Minibinder design against 4-hydroxybenzoyl-CoA thioesterase

The target is 4-hydroxybenzoyl-CoA thioesterase, an enzyme that hydrolyzes a coenzyme A thioester. Its site consists of β-strands and adjoining loops, where nonpolar side chains lie among charged ones and exposed backbone.

Target sequence: MRSNEHVERAVICPVPLRWGDMDPYGHVNNVEVIRVLEEARIAAFGVPVGTGEQVVPARIPLFSVLPEGTQALIAEHRVKYLRPLEYRNVPVEVRVWVVSAKAATLVLGFEILDAHDCAACVRAQTQLAFFIPESRTVLRLTREQRELLEPHTAPSPF

The starting binder has 69 residues in three helices: GEIARIAAQRIKNDREFLKNSDPDENEPVARVLLQGRRMELSAIPGVTRGEVDAAVAYAGRAMRELINQ

A model of the two together, with the target as the first chain:
Amino acid sequence: MRSNEHVERAVICPVPLRWGDMDPYGHVNNVEVIRVLEEARIAAFGVPVGTGEQVVPARIPLFSVLPEGTQALIAEHRVKYLRPLEYRNVPVEVRVWVVSAKAATLVLGFEILDAHDCAACVRAQTQLAFFIPESRTVLRLTREQRELLEPHTAPSPF
Amino acid sequence: GEIARIAAQRIKNDREFLKNSDPDENEPVARVLLQGRRMELSAIPGVTRGEVDAAVAYAGRAMRELINQ
């Protein structure tokens, strides 16, 4: 899937870069991409209950309706680096959407856009599940919780 | 040891969870359960890294056996 179907369903999350994110050759270090994806995920879905204060409503307010103490744990990232991500001293825009939401797992899609020409520099996918330390098990998303995600669901960026 | 017994107790619950889940989710769910077990076991006072590693490896083998059935 290399169409633009996800553009209509994604939320756009601006994520500040840091001057220190650059490698010695002047491009954002590939390892810092994972940090950018994490910031975009929190911006899109909100802070999990008990891990900070959500003062502005999340774009897709899933994490705020999960039980307190629930941890979103990553099973897998896939990252494709299409071209160098340039540091331009403005936030990069990150498209965030849902690739699939099943009973126990969630797969998110991402594109990180160049701040100048808006071309995709990075495409990524993150697979996660929700661990509840108190009950020592994985959370099963309710039908209502999965329905929150439907307006933002689109095919994988791969 | 005591850590191994705790891990064995948790494995029973983890296997039951996987049996009642969609098989297509079993691998990512198992990965997350193992992360949760490592965090839980690592928090036990006096535990060594070797003890946690062995217990998590045991849990991982048990889950892999179930997934491959």
């Amino acid at each position: 899937m290399r169409s633009n179907e996800h553009v209509e369903r994604a939320v756009i999350c601006p994520v500040p870069l840091r001057w220190g994110d650059m490698d010695p050759y002047g491009h954002v270090n590939n390892v810092e991409v994972i940090r950018v994806l994490e910031e975009a995920r929190i911006a899109a879905f909100g802070v999990p209950v008990g891990t900070g204060e959500q003062v502005v409503p999340a774009r897709i307010p899933l994490f705020s309706v999960l039980p307190e103490g629930t941890q979103a744990l990553i099973a897998e990232h896939r990252v494709k680096y299409l071209r160098p991500l340039e540091y331009r001293n403005v936030p990069v825009e990150v498209r965030v959407w849902v690739v699939s939401a099943k009973a126990a797992t969630l797969v998110l899609g991402f594109e990180i856009l160049d701040a100048h020409d808006c071309a995709a520099c990075v495409r990524a996918q993150t697979q996660l599940a929700f661990f509840i330390p108190e009950s020592r098990t994985v959370l099963r998303l309710t039908r209502e919780q999965r329905e929150l995600l439907e307006p933002h669901t689109a095919p994988s960026p791969f | 040891g005591e850590i191994a017994r705790i891990a064995a107790q948790r494995i029973k619950n983890d296997r039951e969870f996987l049996k009642n889940s969609d098989p297509d989710e079993n691998e990512p769910v198992a990965r997350v359960l193992l992360q949760g077990r490592r965090m839980e076991l690592s928090a036990i006072p006096g535990v060594t890294r070797g003890e946690v590693d062995a217990a998590v490896a045991y849990a991982g083998r048990a889950m892999r056996e179930l997934i491959n059935q």

All structures here are models, and each statement about binding is a prediction from the modeled interface, not a measurement. Edits always refer to the binder, and each design is made from and compared with the best design so far.

1. F17V/R37I/M39N is expected to hurt binding badly. Originally F17, in helix 1, lies against target V138 and R140, while in helix 2 R37 hydrogen-bonds to the backbone of target R136 and M39 touches target L73. The edited binder cannot be placed reliably, and the edits' separate effects are unknown.

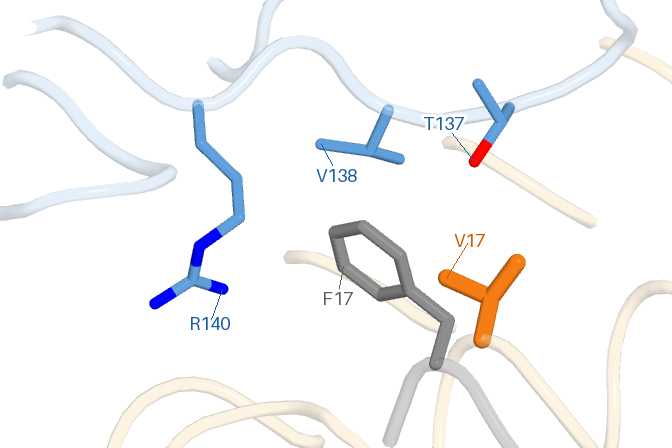
F17V near target T137, V138 and R140, with the old side chain gray, the new one orange and target residues blue. The close-ups each come from a single predicted structure, whose polar contacts are dashed; only those that persist from model to model count as bonds in the text.

2. With E25D/V32W/G36D, computed binding goes down sharply. In helix 2, E25 hydrogen-bonds to the target's A103–T105 loop backbone and to T105, V32 nestles against target L73, A129 and V138, and G36 grazes target L73 and F131. No dependable model results. Added bulk or charge against this nonpolar patch could be responsible.

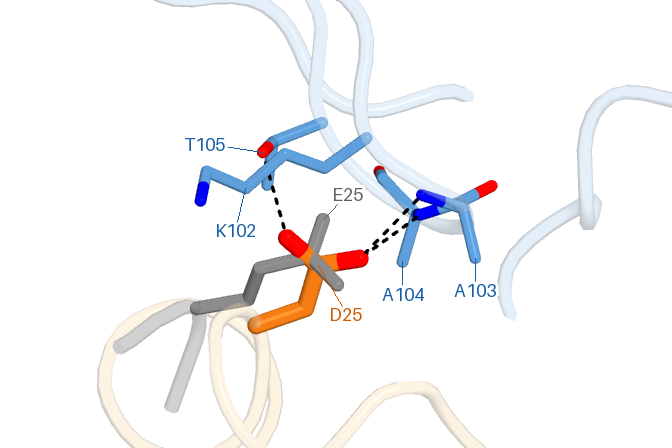
E25D beside target K102, A103, A104 and T105.

3. R31L/L33H/R37Y is disfavored by the calculation. In helix 2, L31 cannot keep the arginine's salt bridge to target E76, H33 trades target T137 for F131, and Y37 gives up the bond to target R136. Binder Q35 and M39 also leave target L73. New contacts from helix 1 apparently fail to compensate.

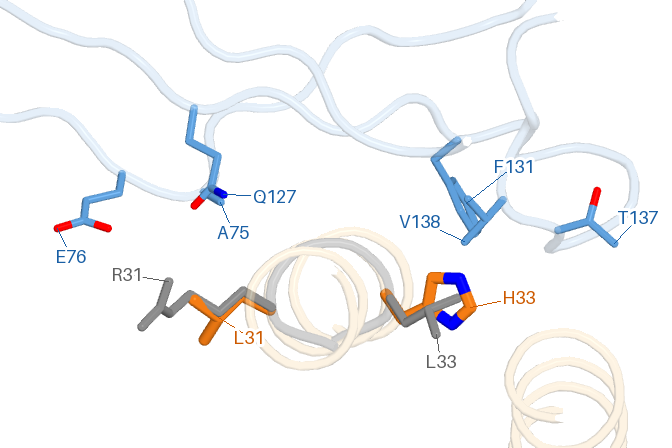
L33H and R31L with target A75, E76, Q127, F131, T137 and V138.

4. E25T is predicted to be highly damaging. This edit alone leaves the binding mode uncertain. Threonine is short and uncharged, so it probably cannot replace a carboxylate that reaches the backbone NH groups of the target loop.

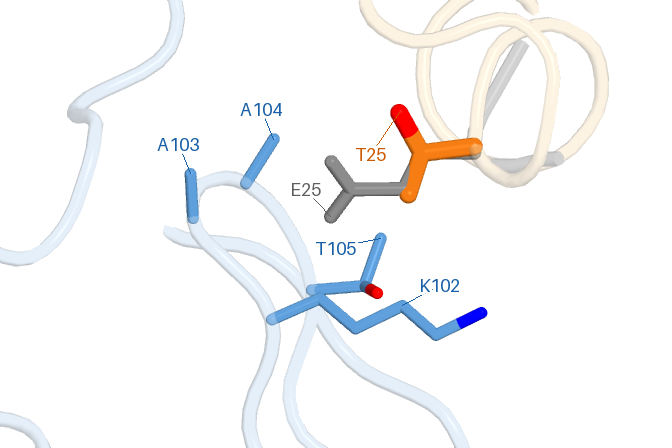
E25T beside target K102, A103, A104 and T105.

5. P28Y/R31S/Q35A is expected to reduce affinity greatly. All three sit along helix 2: P28 rests on target T105 and Q127, R31 pairs with target E76, and Q35 hydrogen-bonds to the backbone of target I74. A large ring and shortened polar side chains arrive together, and no convincing complex emerges.

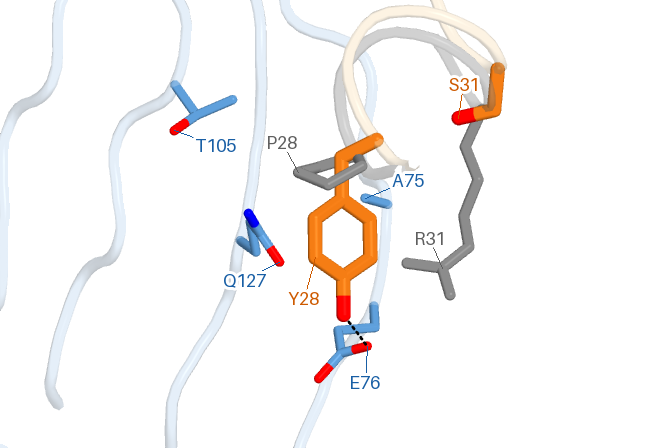
P28Y and R31S near target A75, E76, T105 and Q127.

6. R31P is strongly disfavored by the calculation. It removes the side chain that covers target A75 and pairs with E76, and the binder's placement becomes unreliable. Proline may also distort helix 2, so the salt bridge need not be the whole explanation.

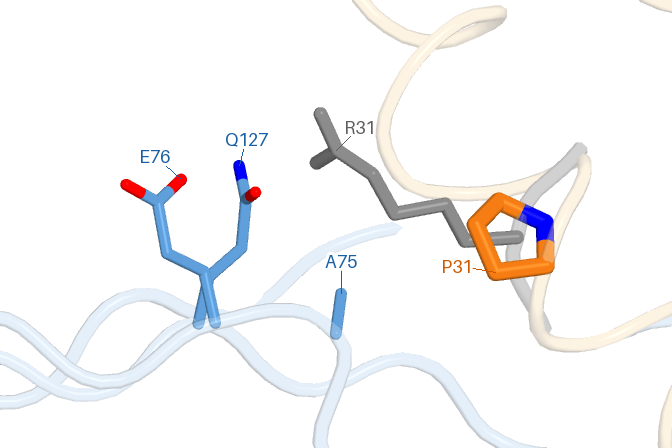
R31P near target A75, E76 and Q127.

7. For E25F, computed binding goes far down. The model offers no trustworthy arrangement to inspect. Phenylalanine supplies bulk but cannot accept the hydrogen bonds that glutamate takes from the target loop, which likely matters.

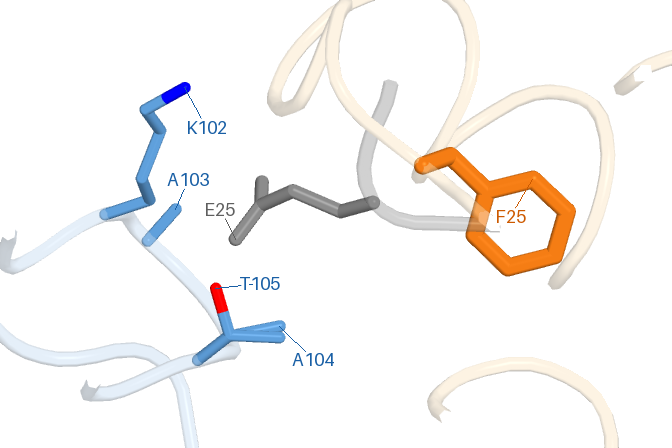
E25F beside target K102, A103, A104 and T105.

8. F17N is predicted to be tolerated, with little net change. Asparagine keeps the backbone bond to target R140, touches T137 and hydrogen-bonds to the backbone of V138. Hydrogen bonds elsewhere are both gained and lost. Polar contacts seem able to stand in for the ring here, but the starting binder remains the best design so far.

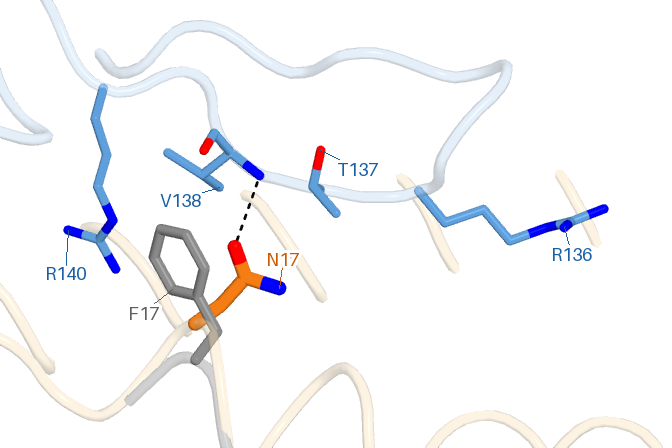
F17N with target R136, T137, V138 and R140.

9. D14E is expected to hurt. The aspartate, in helix 1, only brushes target R136, yet lengthening it leaves the complex poorly defined. So marginal a contact does not explain the result.

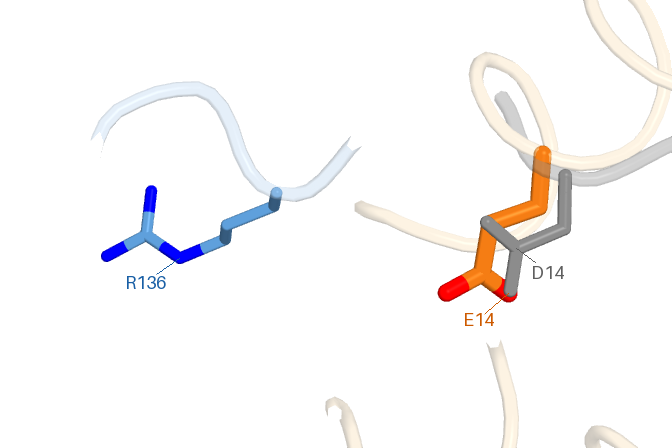
D14E near target R136.

10. E25Y/G36M/R37E is predicted to be very damaging. It replaces the loop-binding glutamate, adds bulk beside target L73 and F131, and reverses the charge of the residue bonded to target R136. No credible binding geometry remains. Given designs 4 and 7, the loss of E25 could suffice.

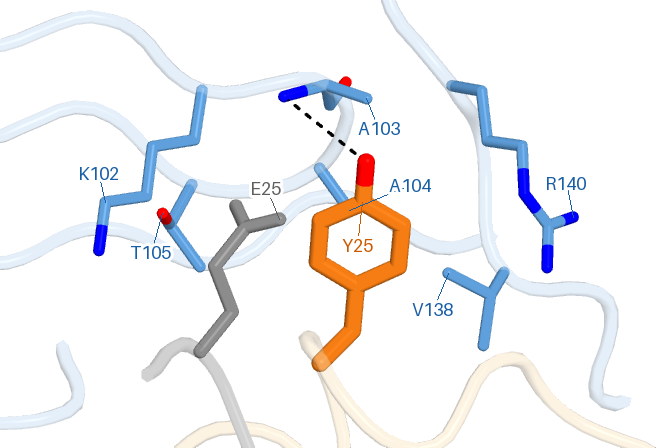
E25Y with target K102, A103, A104, T105, V138 and R140.

11. R10Y/N20D/E25D leaves computed binding about level. In helix 1, Y10 leans on target R136 without the arginine's like charge, and D20, in the following loop, forms a salt bridge with target R140. D25 still hydrogen-bonds to target A104 and T105 but loses K102 and A103. The shorter acid can thus hold part of the loop, though its companions may offset a cost. These edits are not kept.

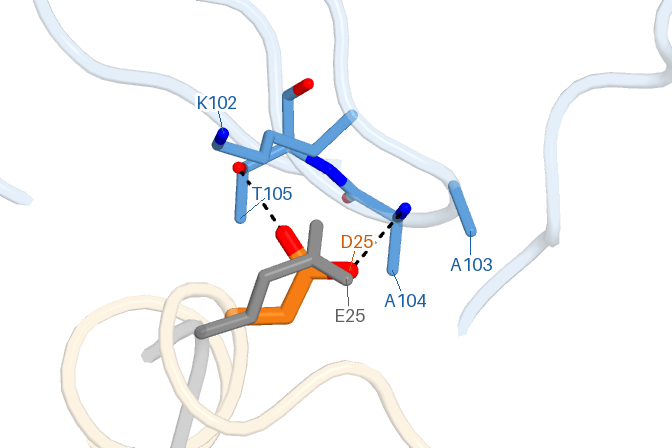
E25D beside target K102, A103, A104 and T105.

12. A59V is expected to enhance affinity. Neither residue at this helix 3 position makes lasting contact with the target, and binder R10 and R37 stop packing against target R136. The contacts do not account for the gain, though valine might improve the binder's own packing. This becomes the best design so far.

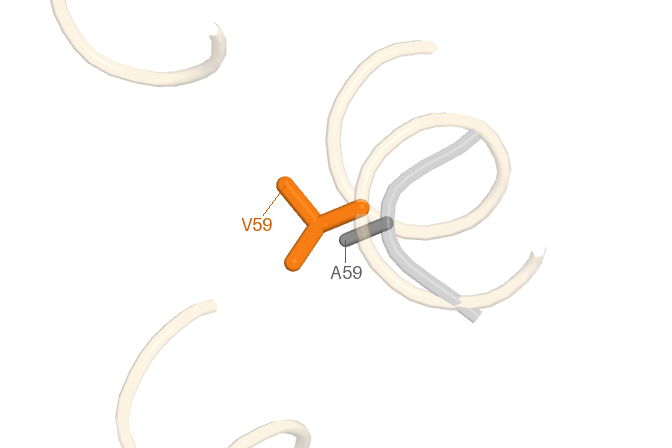
A59V, with no target residue close enough to be drawn.

13. E25A is expected to hurt severely. Even with V59 present, the binder finds no well-supported position. Alanine adds no bulk, which points to the missing interactions with the target loop, rather than crowding, as the cause.

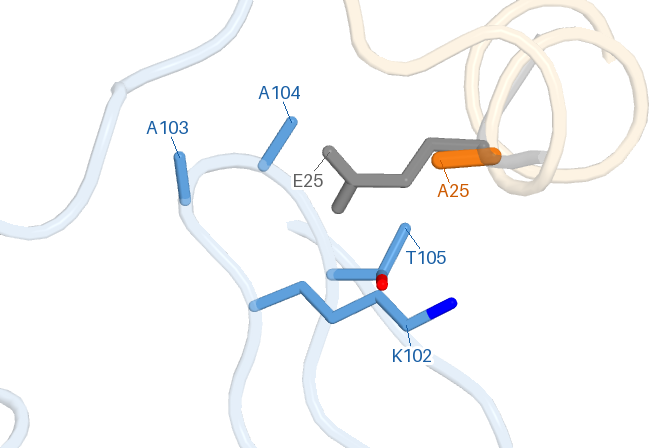
E25A beside target K102, A103, A104 and T105.

14. R10Y/R37L/M63F is strongly favored by the calculation. Y10 settles against target F131 and R136, while L37 gives up the backbone bond to R136 and, like F63 in helix 3, has no persistent target contact. Helix 1 engages further, with I6 on target R136, N13 bonded to the S135 backbone and D14 on T137. Removing positive charges near R136 plausibly helps, but no edit is isolated. All three are carried forward.

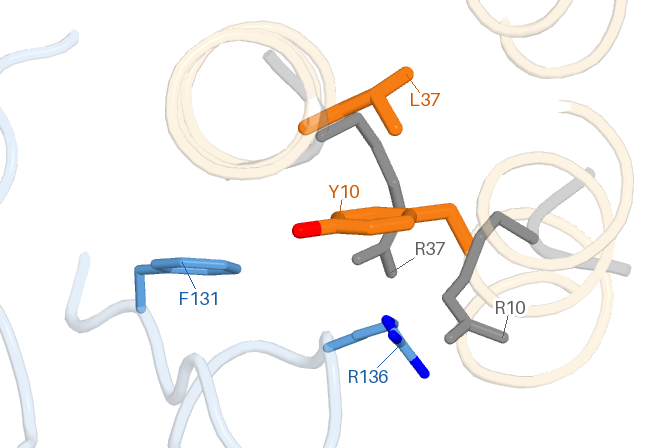
R10Y and R37L near target F131 and R136.

15. With D14F, computed binding goes up. The aspartate touches target T137, whereas the phenylalanine makes no stable target contact. Instead, binder Q9 reaches target R136, and N13 gains the R136 backbone and T137. The benefit may be indirect, through the seating of helix 1. F14 joins the best design so far.

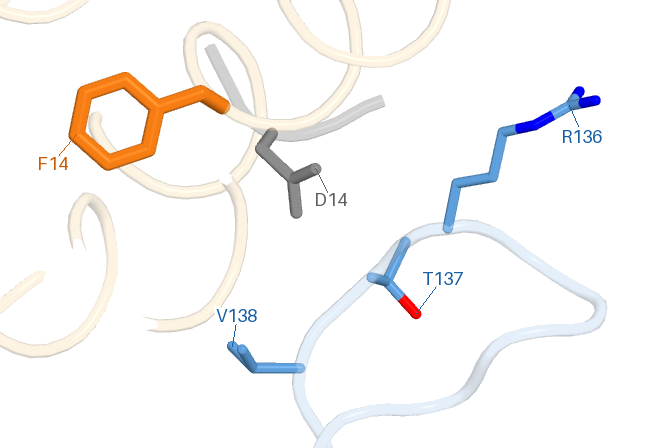
D14F near target R136, T137 and V138.

16. G36P is expected to reduce affinity. Proline presses on target L73 and F131, which glycine only skims, but binder F17, V32 and L33 lose target V138, A129 and T137, respectively. Binder R5 also nears the like-charged target R136. Filling this gap with proline may bend or lift helix 2.

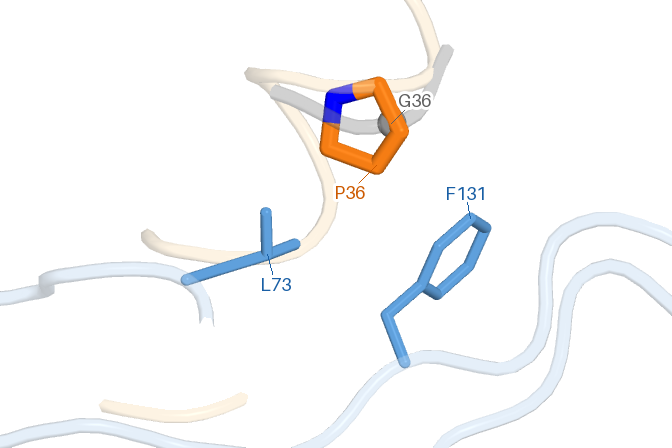
G36P facing target L73 and F131.

17. E25I is predicted to be damaging. Isoleucine still fits against target K102, A104 and T105, but the hydrogen bonds to the loop disappear. Packing alone appears unable to replace the carboxylate, and E25 stays.

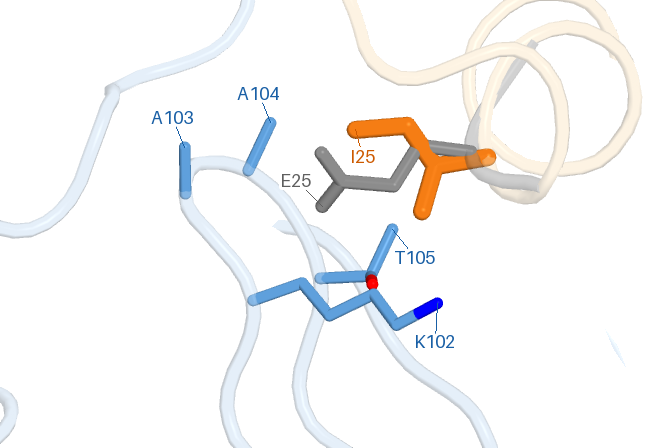
E25I beside target K102, A103, A104 and T105.

The best design overall is design 15, which carries R10Y/D14F/R37L/A59V/M63F. It is predicted to bind far better than the starting binder, and its interface is modeled with confidence.

Final sequence: GEIARIAAQYIKNFREFLKNSDPDENEPVARVLLQGLRMELSAIPGVTRGEVDAAVAYVGRAFRELINQ

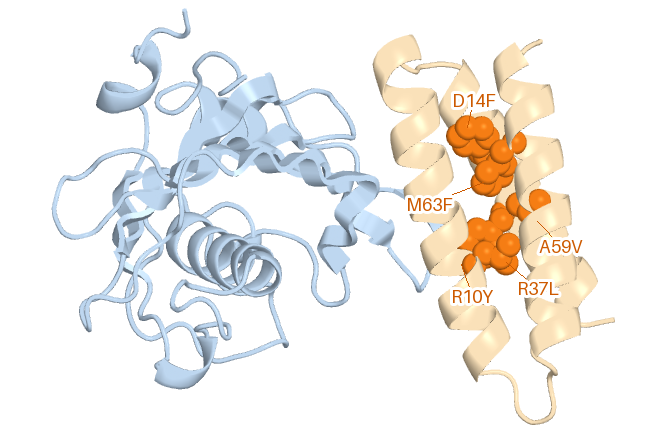
The final complex, with the target pale blue, the binder pale orange and side chains that differ from the start as orange spheres.

The predictions most clearly favor an acid at binder position 25, hydrogen-bonded to the target's A104–T105 loop. Glutamate is best supported, aspartate is tolerated in one combination, and every uncharged replacement tried is disfavored. Along helix 2, the favored designs keep compact nonpolar residues at 28, 29, 32 and 33, plus M39, over the target surface around L73, A129, F131 and V138. Around these, binder R31 pairs with target E76, Q35 bonds to the I74 backbone, E40 pairs with R136, and D22 and D24 pair with K102. Most of these positions are never varied alone.

In helix 1, the best model places tyrosine at 10 against target F131 and R136, with N13 bonded to the target backbone. Position 17 accepts phenylalanine or asparagine. Phenylalanine at 14 and valine at 59 are favored without steady target contact, while L37 and F63 are supported only together with Y10. The predictions argue against losing the acid at 25, proline at 31 or 36, glutamate at 14 and, more tentatively, positive charge close to target R136.